Student: The target is epoxyqueuosine reductase from Chloroflexota: MKRAKRGGYLRNVAVALGNSGEPAAVRVLQGALESDPEPLVRGHSAWALGKLGTAESRRALDSALYKEKDPQVLAEIQSAFKIR

The starting antibody Fv is: VH: DVQLQESGPSLVKPSQTLSLTCSVTGDPVSLDIWSWIRKFPGNRLEYMGYVHLSGVTLYNPSLKSRISITRDTSKNQYYLDLNSVTTEDTATYYCANLDEQYWGQGTLVTVSA VL: DIVLTQSPATLSVTPGNSVSLSCRASQSIGDMLHWYQQKSHESPRLLIKFADELVSGIPSRFSGSGSGTDFTLSINSVETEDFGMYFCQQRDSLPPTFGGGTKLEIK

Predicted structure:
Amino acid sequence: MKRAKRGGYLRNVAVALGNSGEPAAVRVLQGALESDPEPLVRGHSAWALGKLGTAESRRALDSALYKEKDPQVLAEIQSAFKIR
Amino acid sequence: DVQLQESGPSLVKPSQTLSLTCSVTGDPVSLDIWSWIRKFPGNRLEYMGYVHLSGVTLYNPSLKSRISITRDTSKNQYYLDLNSVTTEDTATYYCANLDEQYWGQGTLVTVSA
Amino acid sequence: DIVLTQSPATLSVTPGNSVSLSCRASQSIGDMLHWYQQKSHESPRLLIKFADELVSGIPSRFSGSGSGTDFTLSINSVETEDFGMYFCQQRDSLPPTFGGGTKLEIK
């Protein structure tokens, strides 16, 4: 799978995890947010963590503010704090 | 040790722009998230906004059309500009990092004709 | 906007007694609440992170509890150095917002 197609695929996975409401999804999404090489995947992981809204997901978003350097992903992290 | 110090005018006339500087020592401005927070008479605190280590900003929606936060990494400073001030902007202004481990001493700015 | 309501506005206490300060959020914020102390002519000082995590260097007589919408800062055996203003702050939404404060004063 090419890099651009992987980003689109994993965006859809992050959306599904965020919509599922499953608490275990936080660990998967946090790992992607912190370490995935694709900005698109990190950005949608942030959005999904915002949708989940758990204490652990909010802490993960807070931590990611300090780690993220990509402006588009940062904008997604900032927007995720507004999802209620 | 990280130290923050606010500087700027203590008196500003209504309709003018309030401009403050925060000088940071002991840590590079480029490596943290730097905030402005103000305390009104009556002890109410308001978070005004920040500039991120990437240079991206986030502003309190109540201030978004009037506020600008910028930085100069070569001087290790960051700045607040608040446009079109009124007497309601009279407050003690603090610089601080986002985690609020480090605070400046605060500077009182009075907006008066 | 998340509104934080602190009560009481003023709390008078004799040193040596214990107190609890209340902070209520207008909607659930999980554990994303911090507590600050501000003495006269000083900058705010962070006491408690994430509802119940004591900051390094803060005396153990301070503790925090709560989650969701109801939060409490407790001071066991108040000392004279503890008098001043106490603020809660939420970090669940950006930008952070503060409660209106509780003044702790000598009885």
């Amino acid at each position: 799978m090419k890099r651009a197609k992987r980003g689109g695929y994993l965006r859809n996975v992050a959306v599904a995890l965020g919509n599922s409401g499953e608490p275990a999804a936080v660990r998967v999404l946090q790992g992607a947010l912190e370490s995935d090489p694709e900005p698109l995947v990190r950005g949608h992981s942030a959005w999904a963590l915002g949708k989940l809204g758990t204490a652990e997901s909010r802490r993960a978003l807070d931590s990611a503010l300090y780690k993220e350097k990509d402006p588009q992903v940062l904008a997604e992290i900032q927007s995720a704090f507004k999802i209620r | 040790d990280v130290q923050l110090q606010e500087s700027g005018p203590s008196l500003v006339k209504p309709s003018q722009t309030l401009s403050l500087t925060c000088s940071v020592t002991g840590d590079p401005v480029s490596l943290d998230i730097w905030s402005w927070i103000r305390k009104f008479p009556g002890n109410r605190l308001e978070y005004m906004g920040y500039v991120h280590l990437s240079g991206v900003t986030l502003y309190n929606p109540s201030l978004k059309s009037r506020i600008s936060i910028t930085r100069d990494t070569s001087k290790n400073q960051y700045y607040l500009d608040l446009n079109s001030v009124t007497t309601e902007d009279t407050a003690t202004y603090y610089c601080a990092n986002l985690d609020e481990q480090y605070w400046g001493q605060g500077t009182l700015v009075t907006v008066s004709a | 906007d998340i509104v934080l309501t602190q009560s009481p506005a003023t709390l008078s206490v004799t040193p040596g007694n214990s107190v609890s300060l209340s902070c209520r959020a207008s909607q659930s914020i999980g554990d994303m609440l911090h507590w600050y102390q501000q003495k006269s002519h000083e900058s705010p000082r962070l006491l408690i992170k994430f509802a119940d995590e004591l900051v390094s260097g803060i005396p153990s007589r301070f503790s925090g509890s709560g989650s969701g919408t109801d939060f409490t800062l407790s001071i066991n055996s108040v000392e004279t150095e503890d008098f001043g203003m106490y603020f809660c702050q939420q970090r669940d939404s950006l930008p952070p917002t503060f409660g209106g404060g509780t003044k702790l004063e000598i009885k």

Tutor: All structures and binding effects here are computed predictions, not measurements.

Student: Numbering each chain sequentially, the first mutant has threonine in place of heavy Ser54, glycine in place of heavy Asp99, leucine in place of light Gly30 and tyrosine in place of light Asp92. Ser54 and Gly30 make little contact, Asp99 hydrogen-bonds to target Tyr66, and Asp92 salt-bridges target Arg58 and Arg84. Any binding penalty?

Tutor: None; it's a predicted bonus, and all four carry forward. Thr54 meets target Lys69, Leu30 covers target Thr54 and Ala55, and Tyr92 hydrogen-bonds to target Arg58. Gly99 keeps a backbone bond to Tyr66 and probably relieves repulsion from target Asp62, though no mutation earns sole credit.

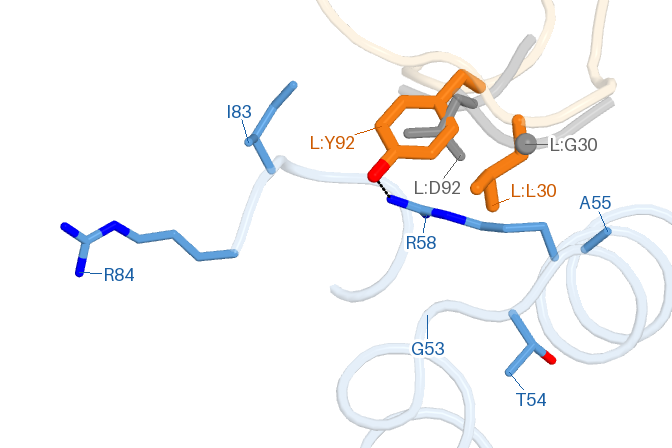
Light Tyr92 and Leu30 near target Thr54, Ala55 and Arg58, with old side chains gray, new ones orange and target residues blue. The close-ups each come from a single predicted structure, whose polar contacts are dashed; the text counts only contacts that most of the models share.

Student: Next come arginine in place of heavy Tyr50, which hydrogen-bonds to target Gln78, and alanine in place of light Leu94, which touches target Leu65 and Phe81. Would swapping to this mutant improve binding?

Tutor: No, a large predicted setback, with no reliable pose. Adding charge and removing bulk may both suit that greasy patch poorly.

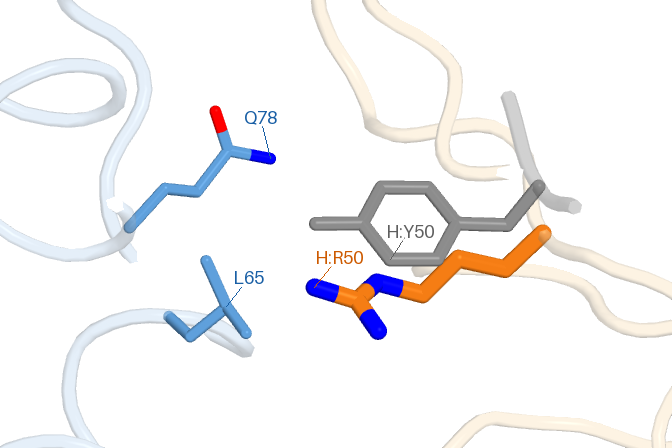
Arginine in place of heavy Tyr50, with target Leu65 and Gln78.

Student: I only have budget for improvements. Take tyrosine in place of heavy Leu53, serine in place of heavy Gly99 and leucine in place of light Phe50. The originals respectively graze target Lys69, bond to Tyr66 and lean on Arg59. Does that qualify?

Tutor: It doesn't; predicted binding drops sharply. No dependable complex emerges, but losing the ring against Arg59 may contribute.

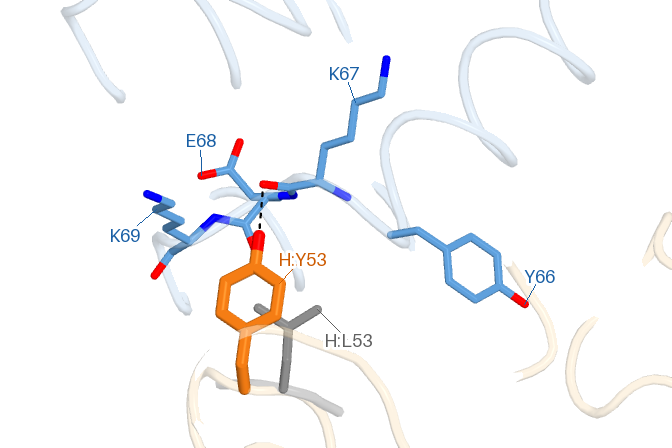
Tyrosine in place of heavy Leu53, with target Tyr66 through Lys69.

Student: Consider isoleucine in place of heavy Thr54 and phenylalanine in place of heavy Leu58, which contact target Lys69 and Gln78 respectively. True or false: binding changes very little.

Tutor: False; predicted binding deteriorates. Ile54 adds target Pro71 and Leu74, but Phe58 hardly reaches Gln78 and heavy Val56 loses Leu74. The extra bulk may displace neighbors.

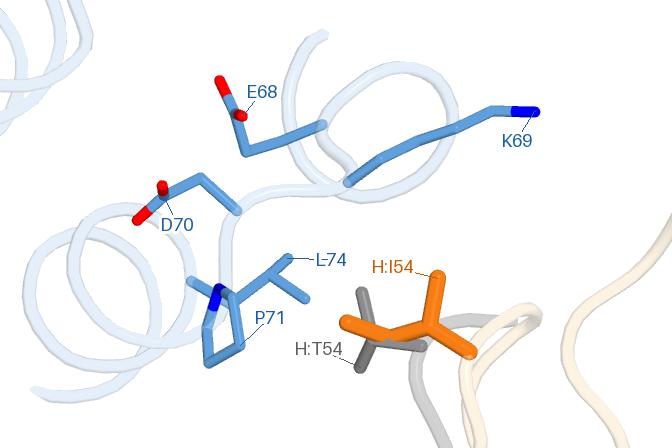
Isoleucine in place of heavy Thr54, with target Lys69, Pro71 and Leu74.

Student: Now leucines in place of heavy Tyr50 and Val56, lysine in place of light Arg91 and glycine in place of light Ser93. In order, the originals bond to target Gln78, touch Leu74, salt-bridge Asp62 and graze Phe81. Any penalty?

Tutor: Yes, a large predicted penalty. The placement is uncertain, so disruption of the Gln78 and Asp62 bonds is only a guess.

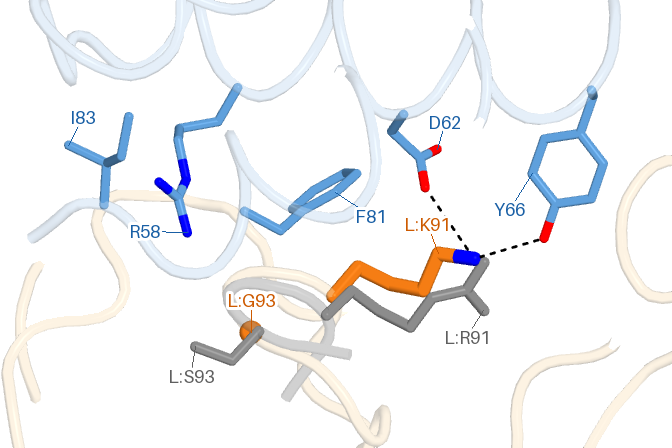
Light Lys91 and Gly93, with target Asp62, Tyr66 and Phe81.

Student: Heavy Ile33 contacts target Leu65 and Tyr66, heavy Thr54 target Lys69, and light Met32 target Arg58. Would alanine, leucine and glutamate in their respective places improve on the running best?

Tutor: No, a severe predicted setback, without a trustworthy pose. Lost hydrophobic packing may outweigh any attraction between glutamate and Arg58.

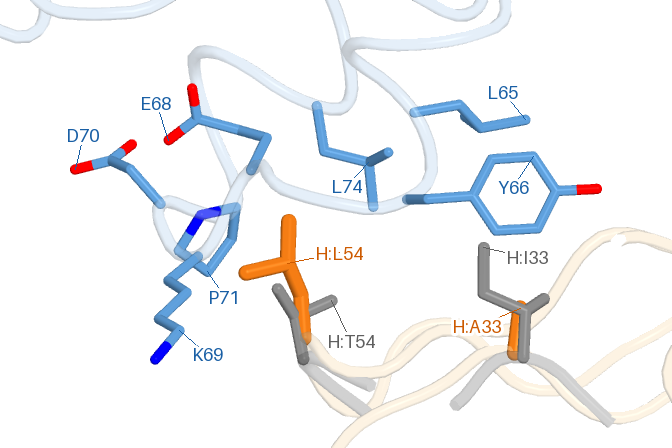
Heavy Leu54 and Ala33, overlaid on the earlier pose, with target Leu65, Tyr66 and Lys69.

Student: Does isoleucine in place of heavy Tyr50, target Gln78's partner, merit my budget alongside arginine in place of heavy Leu53, which skims target Lys69?

Tutor: It doesn't; predicted binding falls steeply, and the pose is unresolved. Every mutant replacing Tyr50 fares badly, suggesting its ring and hydroxyl matter, though it never changes alone.

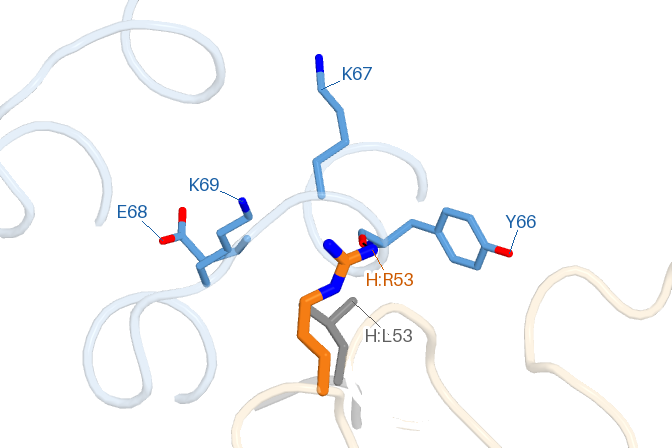
Arginine in place of heavy Leu53, with target Glu68 and Lys69.

Student: Try arginine in place of heavy Thr54, against target Lys69, and methionine in place of light Phe50, against target Arg59. True or false: little changes.

Tutor: False; modelled binding deteriorates greatly. With no credible pose, I can only suspect repulsion from Lys69 or the missing ring.

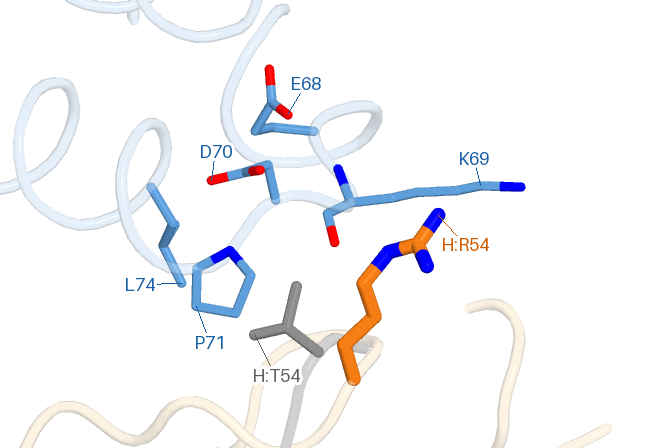
Arginine in place of heavy Thr54, overlaid on the earlier pose, with target Glu68 through Pro71.

Student: Any penalty from tryptophan in place of light Leu30, which covers target Thr54 and Ala55, plus glutamine in place of light Tyr92, which bonds to target Arg58?

Tutor: Yes, a predicted penalty. Trp30 hydrogen-bonds to target Gly53's backbone but leaves target Thr54, while Gln92 touches Arg58 without bonding. The losses apparently outweigh the gain.

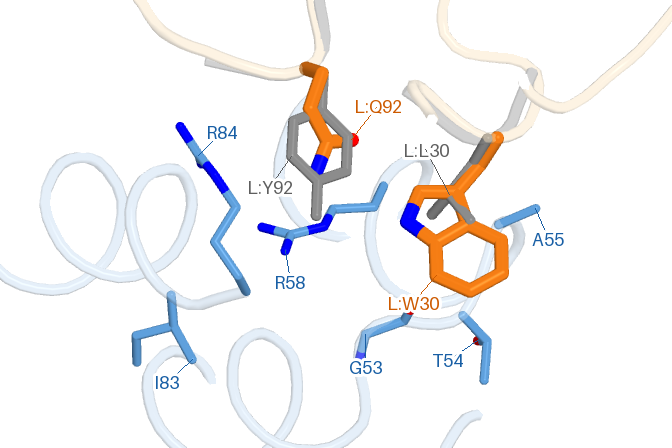
Light Trp30 and Gln92, with target Gly53, Ala55 and Arg58.

Student: Next, valine in place of heavy Ile33, phenylalanine in place of light Leu30 and tryptophan in place of light Phe50. The old contacts are target Leu65 and Tyr66, Thr54 and Ala55, and Arg59 respectively. Would swapping help?

Tutor: Yes, a predicted improvement, and the new running best. Phe30 adds target Arg58 and Trp50 adds target Asp62. Broader rings plausibly compensate for Val33's looser fit and for lost hydrogen bonds to target Tyr66 and Arg58.

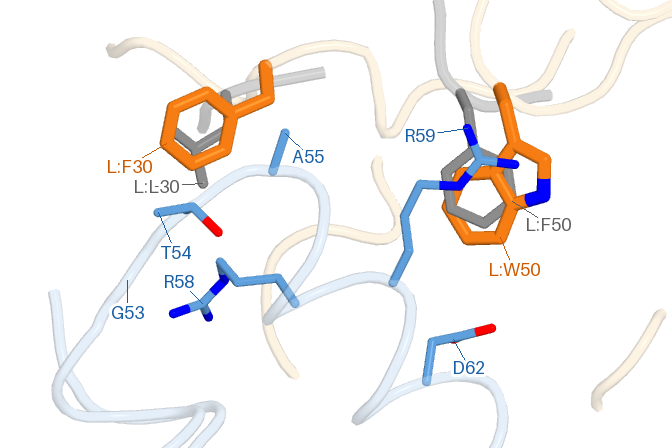
Light Phe30 and Trp50, with target Ala55, Arg58, Arg59 and Asp62.

Student: Take tyrosine in place of that light Phe30 and methionine in place of light Leu94, which rests on target Leu65 and Phe81. Does it qualify for my budget?

Tutor: It doesn't; predicted binding goes down. Like tryptophan, Tyr30 gains the bond to target Gly53 and loses target Thr54. Met94 makes no steady contact, so lost packing seems the likely cost.

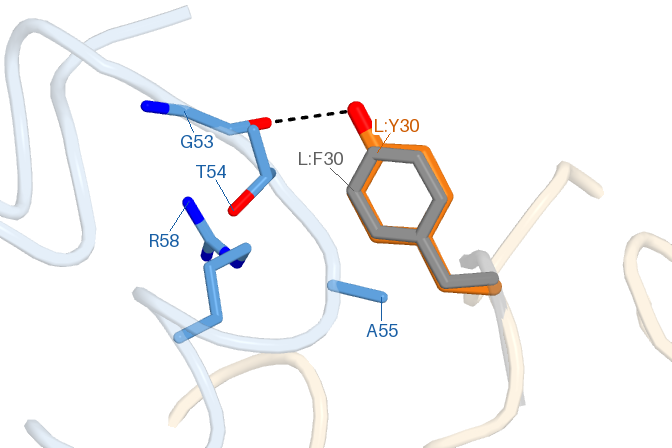
Tyrosine in place of light Phe30, with target Gly53, Thr54 and Arg58.

Student: Now leucine in place of heavy Glu100 and threonine in place of light Ser93, both making little or no contact. Leucine also returns in place of light Phe30, and phenylalanine in place of light Trp50. True or false: binding hardly moves.

Tutor: False; computed binding deteriorates. Leu100 and Thr93 stay peripheral, while the reverted positions surrender target Arg58 and Asp62, which supports the case for larger rings.

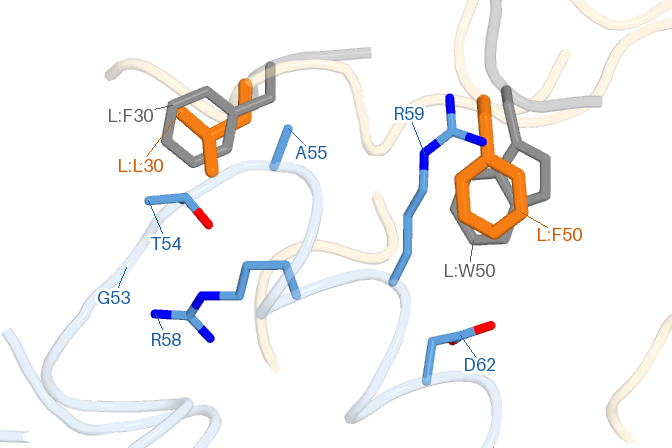
Light Leu30 and Phe50, with target Arg58, Arg59 and Asp62.

Student: Any penalty from valine in place of light Pro95 and serine in place of light Pro96? Neither proline steadily touches the target.

Tutor: None; it's a predicted bonus, and both carry forward. Neither newcomer makes steady contact, but heavy Tyr50 and His52 gain packing on target Leu65, and heavy Val33 on target Tyr66, as other contacts there disappear. Removing rigid prolines may let the interface resettle; the contacts alone don't explain the gain.

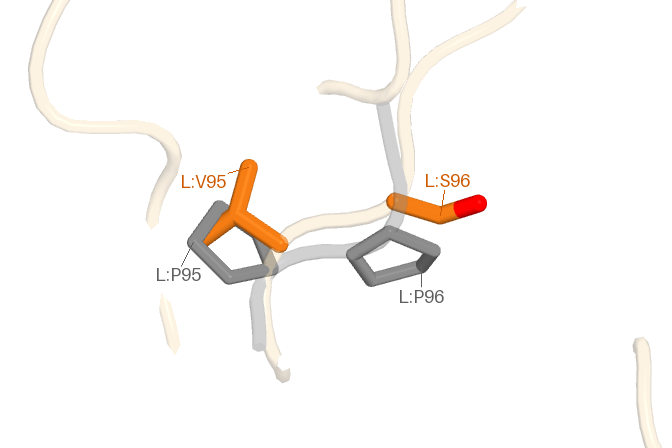
Valine and serine in place of light Pro95 and Pro96.

Student: Consider tryptophan in place of heavy Asp32 and tyrosine in place of heavy Leu98, both grazing target Tyr66, with phenylalanine in place of light Leu94, which contacts target Gln78, Phe81 and Lys82. Would that swap help?

Tutor: No, a major predicted setback. Tyr98 bonds to target Asp62 and meets Leu65 and Tyr66, but Trp32 adds little and Phe94 merely brushes Phe81. Losing the light-chain leucine's fit may dominate.

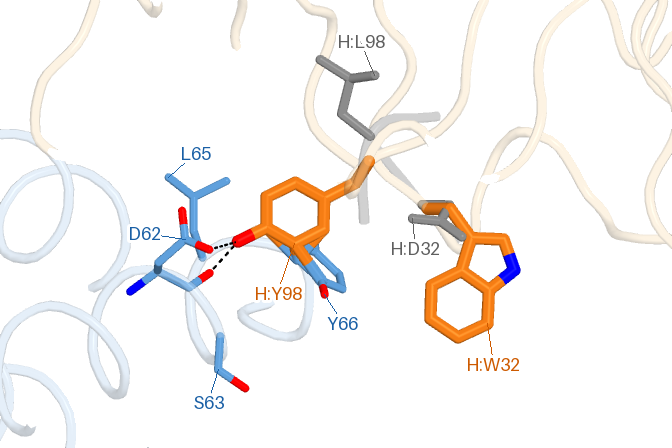
Heavy Tyr98 and Trp32, with target Asp62, Leu65 and Tyr66.

Student: What about proline in place of heavy Leu53, now against target Lys69, and arginine in place of light Tyr92, now bonded to target Arg58 and Arg84? Worth my budget?

Tutor: No; predicted binding plunges. Pro53 scarcely reaches Lys69, and Arg92 makes only a bond to Arg84's backbone. Positive charge beside two arginines is probably unwelcome.

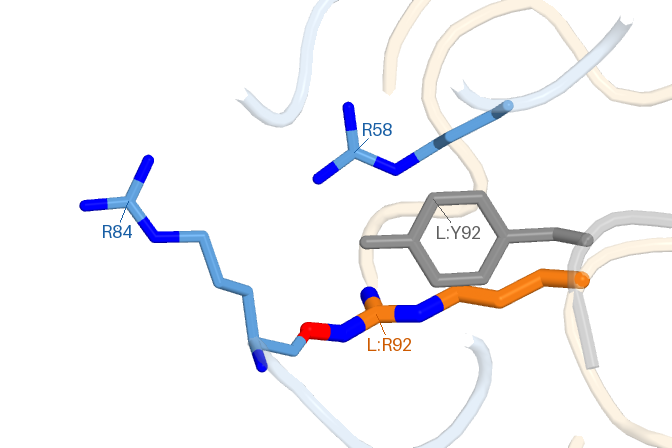
Arginine in place of light Tyr92, with target Arg58 and Arg84.

Student: Which design is best overall?

Tutor: The mutant combining heavy Val33, Thr54 and Gly99 with light Phe30, Trp50, Tyr92, Val95 and Ser96, predicted to bind far better than the start: VH: DVQLQESGPSLVKPSQTLSLTCSVTGDPVSLDVWSWIRKFPGNRLEYMGYVHLTGVTLYNPSLKSRISITRDTSKNQYYLDLNSVTTEDTATYYCANLGEQYWGQGTLVTVSA VL: DIVLTQSPATLSVTPGNSVSLSCRASQSIFDMLHWYQQKSHESPRLLIKWADELVSGIPSRFSGSGSGTDFTLSINSVETEDFGMYFCQQRYSLVSTFGGGTKLEIK

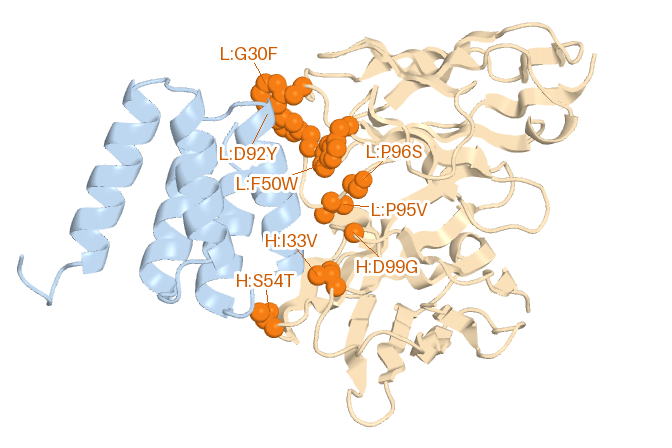
The final complex, with target pale blue, binder pale orange and changed side chains as orange spheres.

Student: So what does this target want?

Tutor: Since mutations come in groups, individual preferences are inferences. The predictions favor aromatic light Phe30, Trp50 and Tyr92 around target Arg58 and Arg59, with complementary charges nearby: light Asp31 and Glu53 for target Arg59, and light Arg91 for target Asp62. They favor keeping heavy Tyr50 and His52, whose polar rings bond to target Gln78 and the Leu65 backbone, and light Leu94 against target Phe81. Small, uncharged residues seem to suit heavy 54 and 99, and valine and serine outdo the prolines at light 95 and 96. They disfavor like charges near target Asp62, Lys69 or Arg58, and trading established packing for a new hydrogen bond.